A minibinder against an alphaproteobacterial DNA-binding protein

The starting design is a 74-residue minibinder that lays its beta sheet against strands and loops of the target, a DNA-binding protein from Alphaproteobacteria. All structures and effects on binding described here are computed predictions, not measurements.

Target sequence: MSDAPSTIAPEFAGFFAALQERALAFPCCDTCARFHWYPMKACPHCRSSVISWRRIAGTGSLYSWTTVRHAFDPAWRDRLPYIVALVEFPDAPGVRLIANVAADPESLAIGMAVTPCFDDGVAIGKSGVTFVPAGNA

Starting design: GIFYYEDDNTFYAYTEDNQYLVVHLIRDHKEGTYVAVLEHFKDGELLSQIPIPKPNLTREEARDIFYKKAEELQ

Here is the predicted structure of the unmutated complex.
């Protein structure tokens, strides 16, 4: 079973809370207005401790990925292939989120627009996000 | 014992008690380095999928981190 969401490091609480509301939020320094990832107690750009969680439009851009085509566990062979990706967000420059992408591996391209699907997944705390190509039905 | 396997972008370690640890490499196409993701499976269940916290890895650095993590399975 999922433990309570608090099994996630306290620094990630804002990210997890937004996911529970089917939204993406990333840390943004209130002093220098720059986003950063991962969450930190002090801004890596200016060292300010005044950091807010900012919700963004969830449309992302595919930065890079790997397609997983092998699994030694037979239980996972029917789930292959799957994609592990870095996703960037125009509304949160500097953030690159690691996430699964649900798409035909042959359809992927650098810079491709992707949108979040929020569901109960294998992500941290039983709440996660998977991305799909933008504009699919 | 621990059994090891490597692929072009993936390192695998698995045990006789159905644990396995996988590191996937995602190429940073602008830097020519990697971001790595650690997956831990047991008895057919993915238990965790987390980034290795050092960015801009070489393949060799990722391999070294992988083997250190795998040795912790003992």
């Amino acid at each position: 079973m999922s433990d309570a969401p608090s099994t996630i490091a306290p620094e990630f609480a804002g990210f997890f809370a937004a996911l529970q509301e089917r939204a993406l939020a990333f840390p943004c320094c209130d002093t220098c207005a720059r986003f950063h990832w991962y969450p930190m107690k002090a801004c890596p750009h200016c060292r300010s401790s005044v950091i807010s969680w900012r919700r963004i439009a969830g449309t992302g851009s595919l930065y890079s990925w790997t397609t997983v085509r092998h699994a030694f566990d037979p239980a996972w062979r029917d789930r292959l292939p799957y994609i592990v990706a870095l996703v960037e967000f125009p509304d949160a420059p500097g953030v690159r989120l690691i996430a699964n992408v649900a798409a035909d591996p042959e359809s992927l391209a650098i810079g491709m627009a992707v949108t979040p699907c929020f569901d109960d997944g294998v992500a941290i705390g039983k709440s996660g996000v998977t991305f799909v190509p933008a504009g699919n039905a | 014992g621990i059994f090891y396997y490597e692929d072009d972008n993936t390192f695998y370690a698995y045990t006789e008690d159905n644990q396995y640890l996988v590191v996937h490499l995602i190429r940073d196409h602008k830097e020519g380095t990697y971001v790595a993701v650690l997956e831990h499976f047991k008895d057919g269940e993915l238990l965790s999928q987390i980034p290795i916290p050092k960015p801009n890895l070489t393949r060799e650095e990722a391999r070294d981190i992988f083997y250190k993590k795998a040795e912790e399975l003992q």

The binder's third strand runs along the target, with Ile26 settled among target Ser64, Trp65, Thr66, Val84, Ala85 and Leu86. Binder Asp28, His29 and Lys30 gather around target Tyr63. On the fourth strand, binder Val35 and Val37 cover a hydrophobic patch made of target Val84, Leu86 and Ile98, while tyrosines from the first two strands meet target Phe72. Each new design is made from the best one so far, which we call the template.

The mutation p.Thr15Ile is predicted to leave binding about as it is. Position 15 lies on the binder's second strand, and neither threonine nor isoleucine keeps a steady hold on the target. Both are beta-branched and suit a strand, so the exchange probably alters little. The template keeps its threonine.

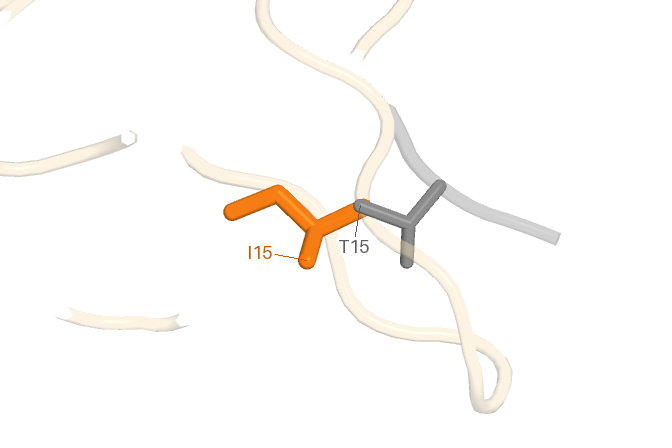
The site of p.Thr15Ile, with the old side chain gray and the new one orange; target residues, blue in close-ups, are too distant to appear here. The close-ups each come from a single predicted structure, whose polar contacts are dashed; only those that persist from model to model count as bonds in the text.

Against the template, p.Val35Ile is computed to be roughly neutral for binding. This fourth-strand valine rests on target Leu86, and isoleucine does the same. There seems to be room for the extra carbon, but it finds no new partner, and the mutation is not kept.

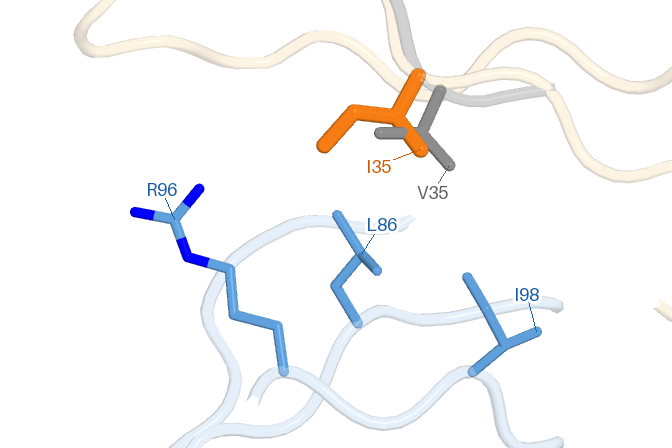
Binder p.Val35Ile with target Leu86, Arg96 and Ile98.

If p.Lys69Leu is made, binding is expected to be better. The position belongs to the binder's helix and has no lasting contact with the target before or after, so the contacts do not explain the gain. Leucine favors helices and might steady the binder's own fold, though that is conjecture. This design becomes the template.

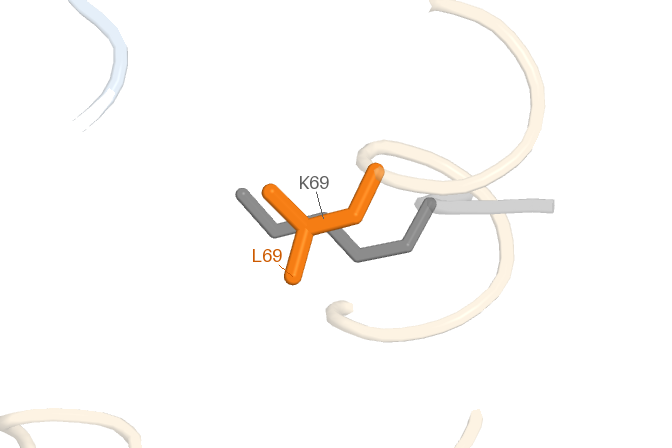
Binder p.Lys69Leu, with no target residue near enough to draw.

The pair p.Asn9Leu and p.Tyr20Arg is predicted to reduce affinity. Binder position 9, in a loop, only grazes target Thr66 with either side chain. Position 20, on the third strand, lies against target Asp73 as tyrosine and as arginine. An arginine beside an aspartate looks attractive, yet no salt bridge appears. Losing the aromatic ring may be the cost, but the two mutations are not tested separately, and both are dropped.

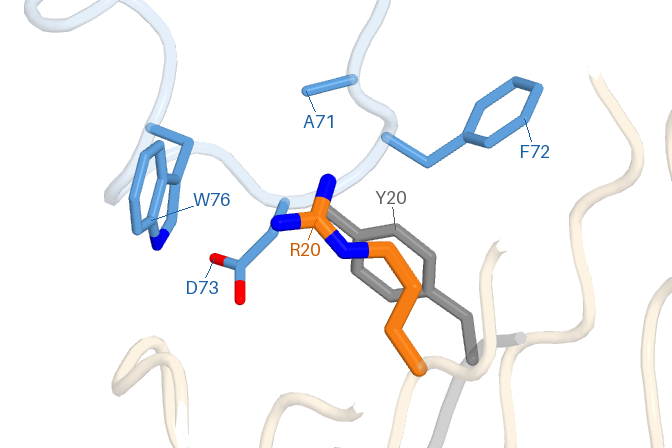
Binder p.Tyr20Arg with target Ala71, Phe72, Asp73 and Trp76.

When p.Tyr12Ser is introduced into the template, modelled binding weakens. On the binder's second strand, Tyr12 leans against the rings of target His70 and Phe72. Serine gives up the histidine and only just reaches the phenylalanine. The lost aromatic packing plausibly accounts for the result in this template, which stays as it is.

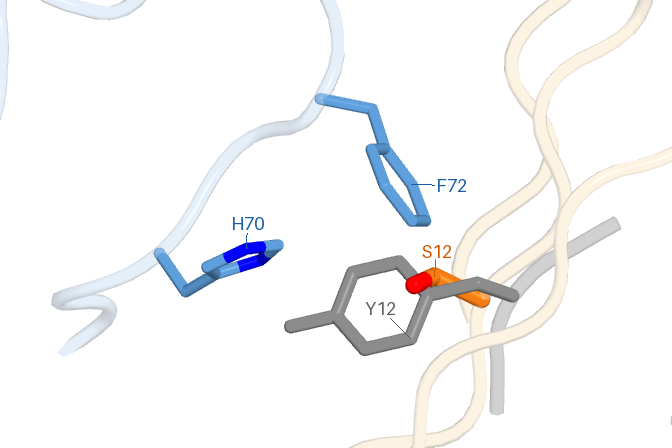
Binder p.Tyr12Ser with target His70 and Phe72.

With p.Gln49Tyr, the binder is predicted to hold the target more loosely. In the template, Gln49 on the fifth strand makes a hydrogen bond to target Asn100, whereas tyrosine lies against target Ser127. Binder Val35 picks up target Ile98, but binder Ile26 loses target Thr66 and binder Val37 loses target Val84. The ring appears to sacrifice a polar link and disturb the central packing, so glutamine stays.

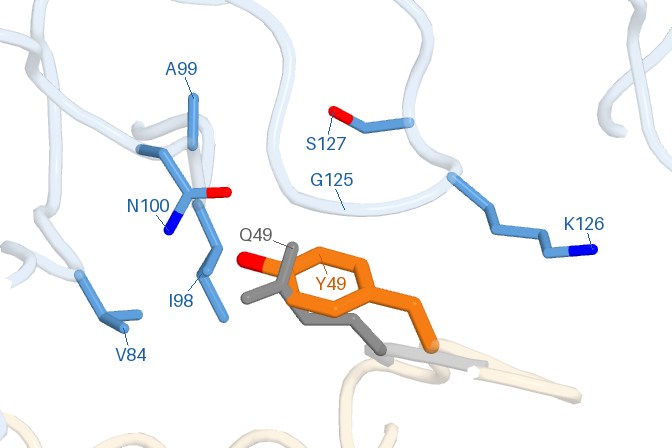
Binder p.Gln49Tyr among target residues including Ile98, Asn100 and Ser127.

The mutation p.Val37Tyr greatly weakens predicted binding. Like the valine, tyrosine reaches from the fourth strand to target Val84 and Ile98, but the surrounding contacts shift. Binder Val35 gains target Ile98, binder Gln49 meets target Gly125 and bonds to the backbone of target Lys126, and binder Ile26 slips off target Thr66. A large ring probably crowds a space suited to valine, and the design is set aside. Notice that new contacts need not mean a better fit.

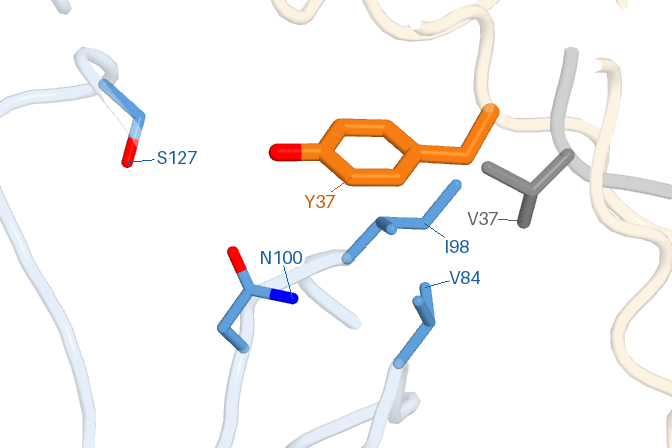
Binder p.Val37Tyr with target Val84, Ile98, Asn100 and Ser127.

Compared with the template, p.Ile26Gly is computed to be strongly negative for binding. Binder Ile26 spans two target strands, Ser64 to Thr66 and Val84 to Leu86. With glycine there, the binder can no longer be placed reliably on the target. Glycine removes the hydrophobic side chain and makes a strand more flexible, and either effect could contribute. Isoleucine is retained.

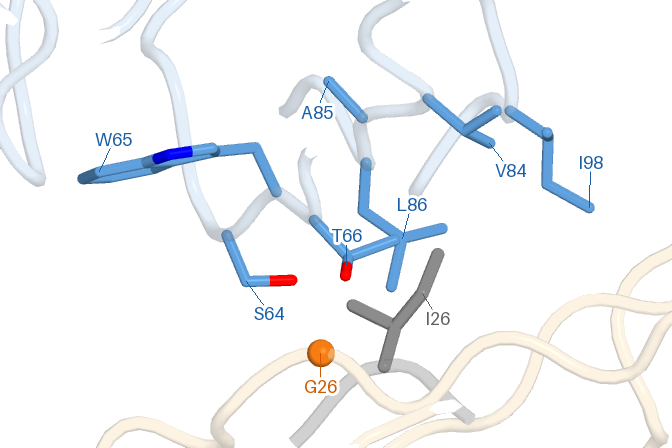
Binder p.Ile26Gly with target Ser64 to Thr66, Val84 to Leu86, and Ile98.

If p.Tyr12Ser and p.His24Asn are made together, binding is expected to improve. Binder Ser12 again only brushes target Phe72. On the third strand, binder His24 rests on target Val68, while the smaller asparagine lightly skims target Thr66, Val68, Tyr82 and Val84. Next door, binder Leu25 gains a backbone hydrogen bond to target Thr66. Binder Tyr14 also gains target Asp73 and binder Gln49 gains target Ile98, although binder Leu46 leaves target Trp76.

Since p.Tyr12Ser alone is unfavorable in the same template, the gain points to p.His24Asn, either by itself or in concert with the serine. A smaller residue at 24 may let the binder and target strands draw closer. Both mutations join p.Lys69Leu in the new template.

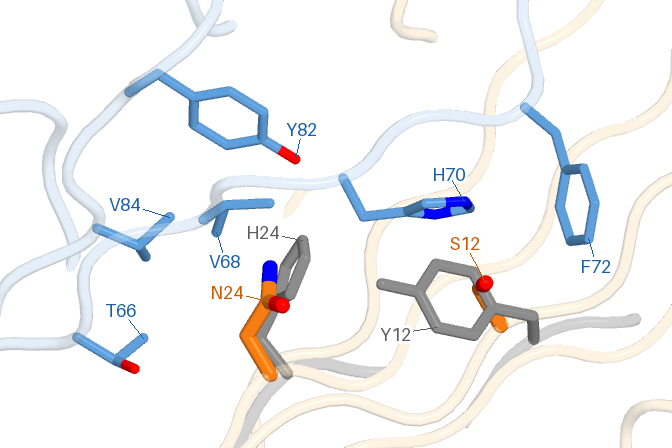
Binder p.His24Asn and p.Tyr12Ser with target Thr66, Val68, His70, Phe72, Tyr82 and Val84.

The p.His29Arg variant is predicted to have lower affinity. From its loop, binder His29 touches target Tyr63 and Ile110 and forms a hydrogen bond to the backbone of that tyrosine. Arginine keeps only the Ile110 contact, and binder Gln49 parts from target Ile98. The compact ring seems to position a bonding nitrogen in a way that the long arginine does not, so histidine stays.

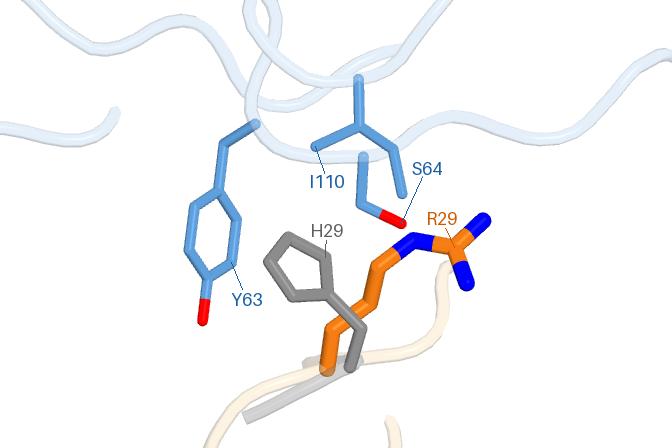
Binder p.His29Arg with target Tyr63, Ser64 and Ile110.

When p.Leu25Asp and p.Leu46Val enter the template, modelled binding falls sharply. Beforehand, binder Leu25 makes its backbone bond to target Thr66, and binder Leu46 on the fifth strand touches target Gly125. Afterwards, the placement is too uncertain to describe contacts. Aspartate is a poor strand former and could upset the backbone pairing, but the shorter valine may share the blame. Neither is carried forward.

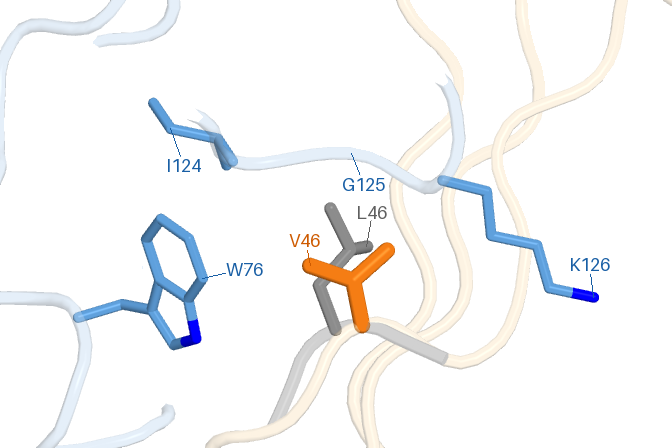
Binder p.Leu46Val with target Trp76, Ile124, Gly125 and Lys126.

With p.Val37Trp and p.Asp43Glu, the design is predicted to bind far more loosely. Binder position 43, in a loop, hardly reaches target Asp73 either way. Tryptophan at 37 keeps target Val84 and Ile98 and spreads onto Ala99 and Asn100. Binder Asn9, Asn24 and Val35 gain contacts, but binder Gln49 and Pro51 lose target Ile98, and binder Ile26 loses target Thr66. The resemblance to p.Val37Tyr suggests crowding, although this pair does not isolate it. The template is unchanged.

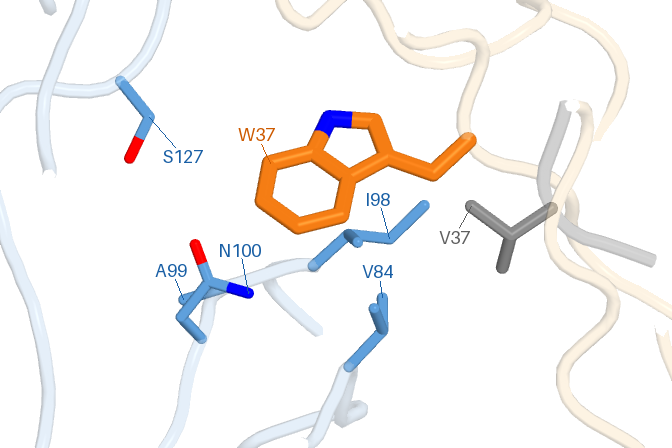
Binder p.Val37Trp with target Val84, Ile98, Ala99, Asn100 and Ser127.

Made in the present template, p.Ile26Gly severely weakens predicted binding. The side chain that bridges the target strands around Trp65 and Ala85 is gone, and once more no dependable arrangement of the complex emerges. The backbone bond acquired at binder Leu25 apparently cannot compensate, and the mutation is discarded.

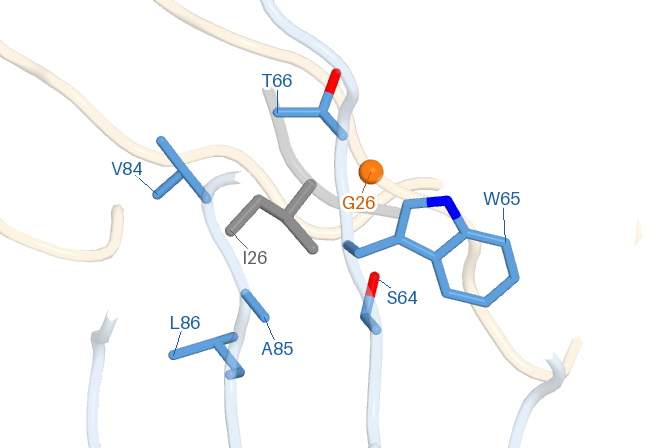
Binder p.Ile26Gly with target Ser64, Trp65, Thr66, Val84, Ala85 and Leu86.

For p.Ile26Lys with p.Glu45Trp, the computed outcome is strongly negative for binding. In the template, Ile26 is closely packed against the target, whereas Glu45 on the fifth strand merely grazes target Lys126. The variant has no trustworthy position on the target. A charge placed against target Val84 and Leu86 is the likelier cause, though the tryptophan cannot be cleared. Both are left behind.

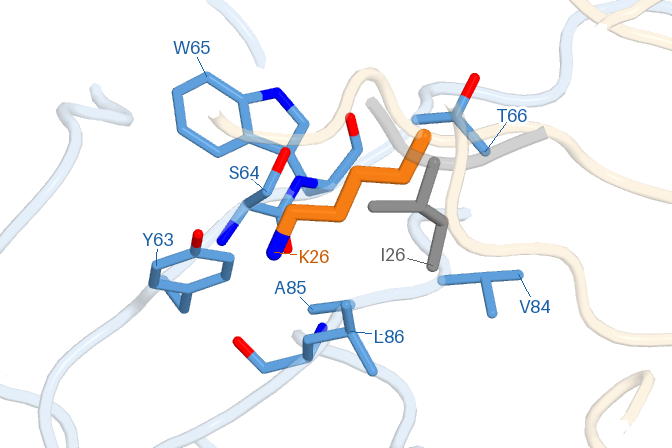
Binder p.Ile26Lys, laid onto the earlier design's pose, with target Tyr63 to Thr66 and Val84 to Leu86.

If p.Gln49Thr is made, binding is expected to be much poorer. Binder Gln49 now lies against target Ile98 as well as bonding to target Asn100. Threonine does neither and makes only glancing contact with target Gly125. It is polar but presumably too short to span the gap. Tyrosine also forfeits the Asn100 bond, which suggests that both reach and the amide matter, and glutamine is kept.

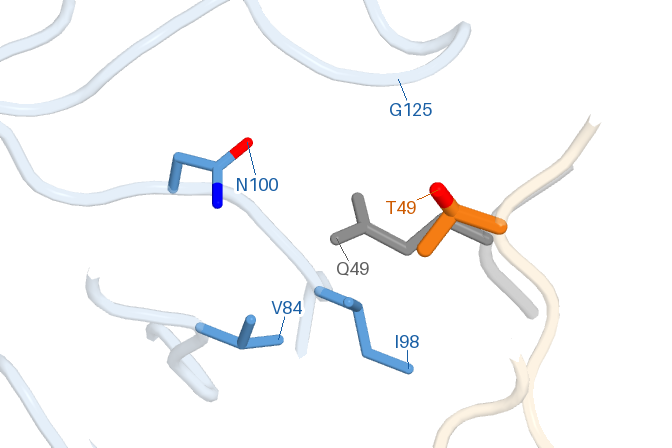
Binder p.Gln49Thr with target Val84, Ile98, Asn100 and Gly125.

The combination of p.Ile26Leu and p.Glu39Ile is predicted to reduce affinity greatly. Leucine keeps the isoleucine's partners except target Thr66. On the fourth strand, binder Glu39 rests against target Tyr82 and hydrogen-bonds to it, while isoleucine finds no stable partner. Hydrogen bonds involving backbone atoms also vanish between binder Tyr20, Leu25 and Gly44 and target Phe72, Thr66 and Asp73, respectively, though binder Asn9 gains target Thr66. Altered shape at 26, the missing carboxylate at 39, or both may unseat the sheet. The pair is not adopted.

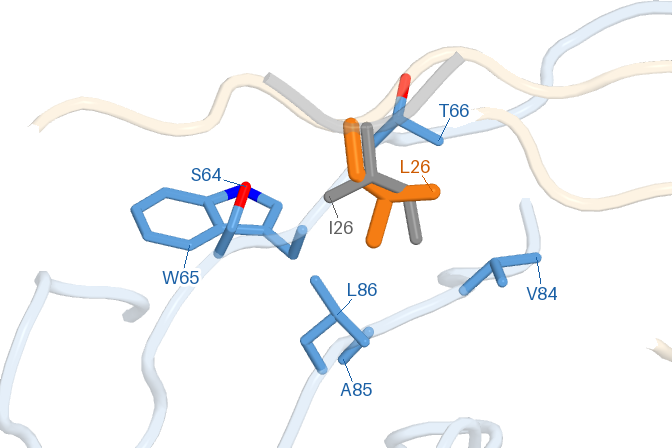
Binder p.Ile26Leu with target Ser64 to Thr66 and Val84 to Leu86.

When p.Tyr20Ile is introduced, modelled binding is weakened. In this template, binder Tyr20 lies along target Ala71, Phe72 and Asp73 and bonds to the backbone of Phe72. Isoleucine loses both that bond and the alanine. Binder Leu46 regains target Trp76, but the recently acquired contacts of binder Tyr14, Leu25 and Gln49 disappear. Together with the earlier design carrying arginine here, this suggests that the target loop prefers a flat ring tipped with a hydroxyl. Tyrosine remains.

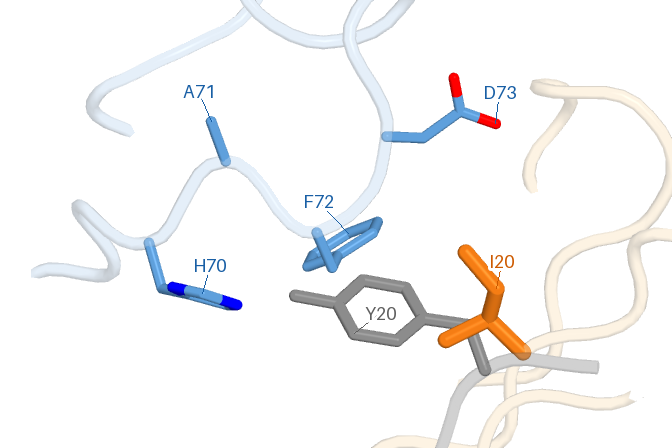
Binder p.Tyr20Ile with target His70, Ala71, Phe72 and Asp73.

With p.Ile50Thr, the design is predicted to bind much like the template. This fifth-strand isoleucine only brushes target Ile98, and threonine has no consistent contact, so there seems to be little to lose. Adjacent side chains in a strand usually point opposite ways, which may be why threonine is tolerated at binder position 50 and costly at 49. The template stands.

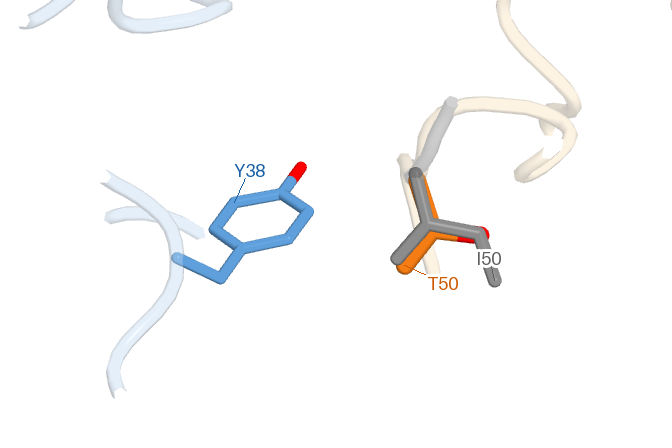
Binder p.Ile50Thr with target Tyr38.

The best design overall carries p.Tyr12Ser, p.His24Asn and p.Lys69Leu. It is predicted to bind far better than the starting design, and its interface is modelled with confidence.

Final design: GIFYYEDDNTFSAYTEDNQYLVVNLIRDHKEGTYVAVLEHFKDGELLSQIPIPKPNLTREEARDIFYKLAEELQ

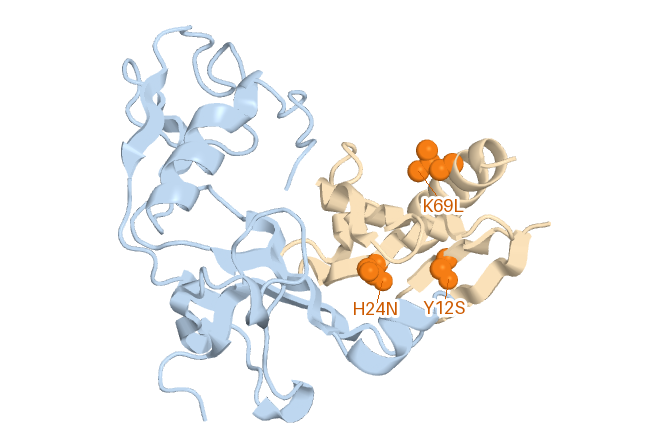
The whole final complex, with the target pale blue, the binder pale orange and the side chains that differ from the start as orange spheres.

Against this target, the predictions favor a binder strand whose backbone bonds to target Ser64 and Thr66, here through binder Arg27 and Leu25, with isoleucine at 26 between them. Beside it, they favor compact hydrophobic side chains over target Val84, Leu86 and Ile98: valine or isoleucine at binder position 35, and valine at 37. Around this core they favor hydrogen-bonding groups of suitable reach, with binder Gln49 for target Asn100, binder His29 for the backbone of target Tyr63, and binder Tyr20 for the backbone of target Phe72. Binder Glu39 at target Tyr82 may belong in this group, though it is never changed alone. The salt bridge from binder Asp28 to target Arg96 and the aromatic cover of target Phe72 by binder Phe3, Tyr5 and Tyr14 are present but untested.

The predictions also favor leucine at binder position 69, away from the interface, and asparagine at 24 alongside serine at 12. They disfavor glycine at 26, large rings at 37, serine at 12 while histidine remains at 24, and replacements that give up the hydrogen bonds at 20, 29 or 49. On the weaker evidence of paired mutations, they also argue against putting a charge at 25 or 26.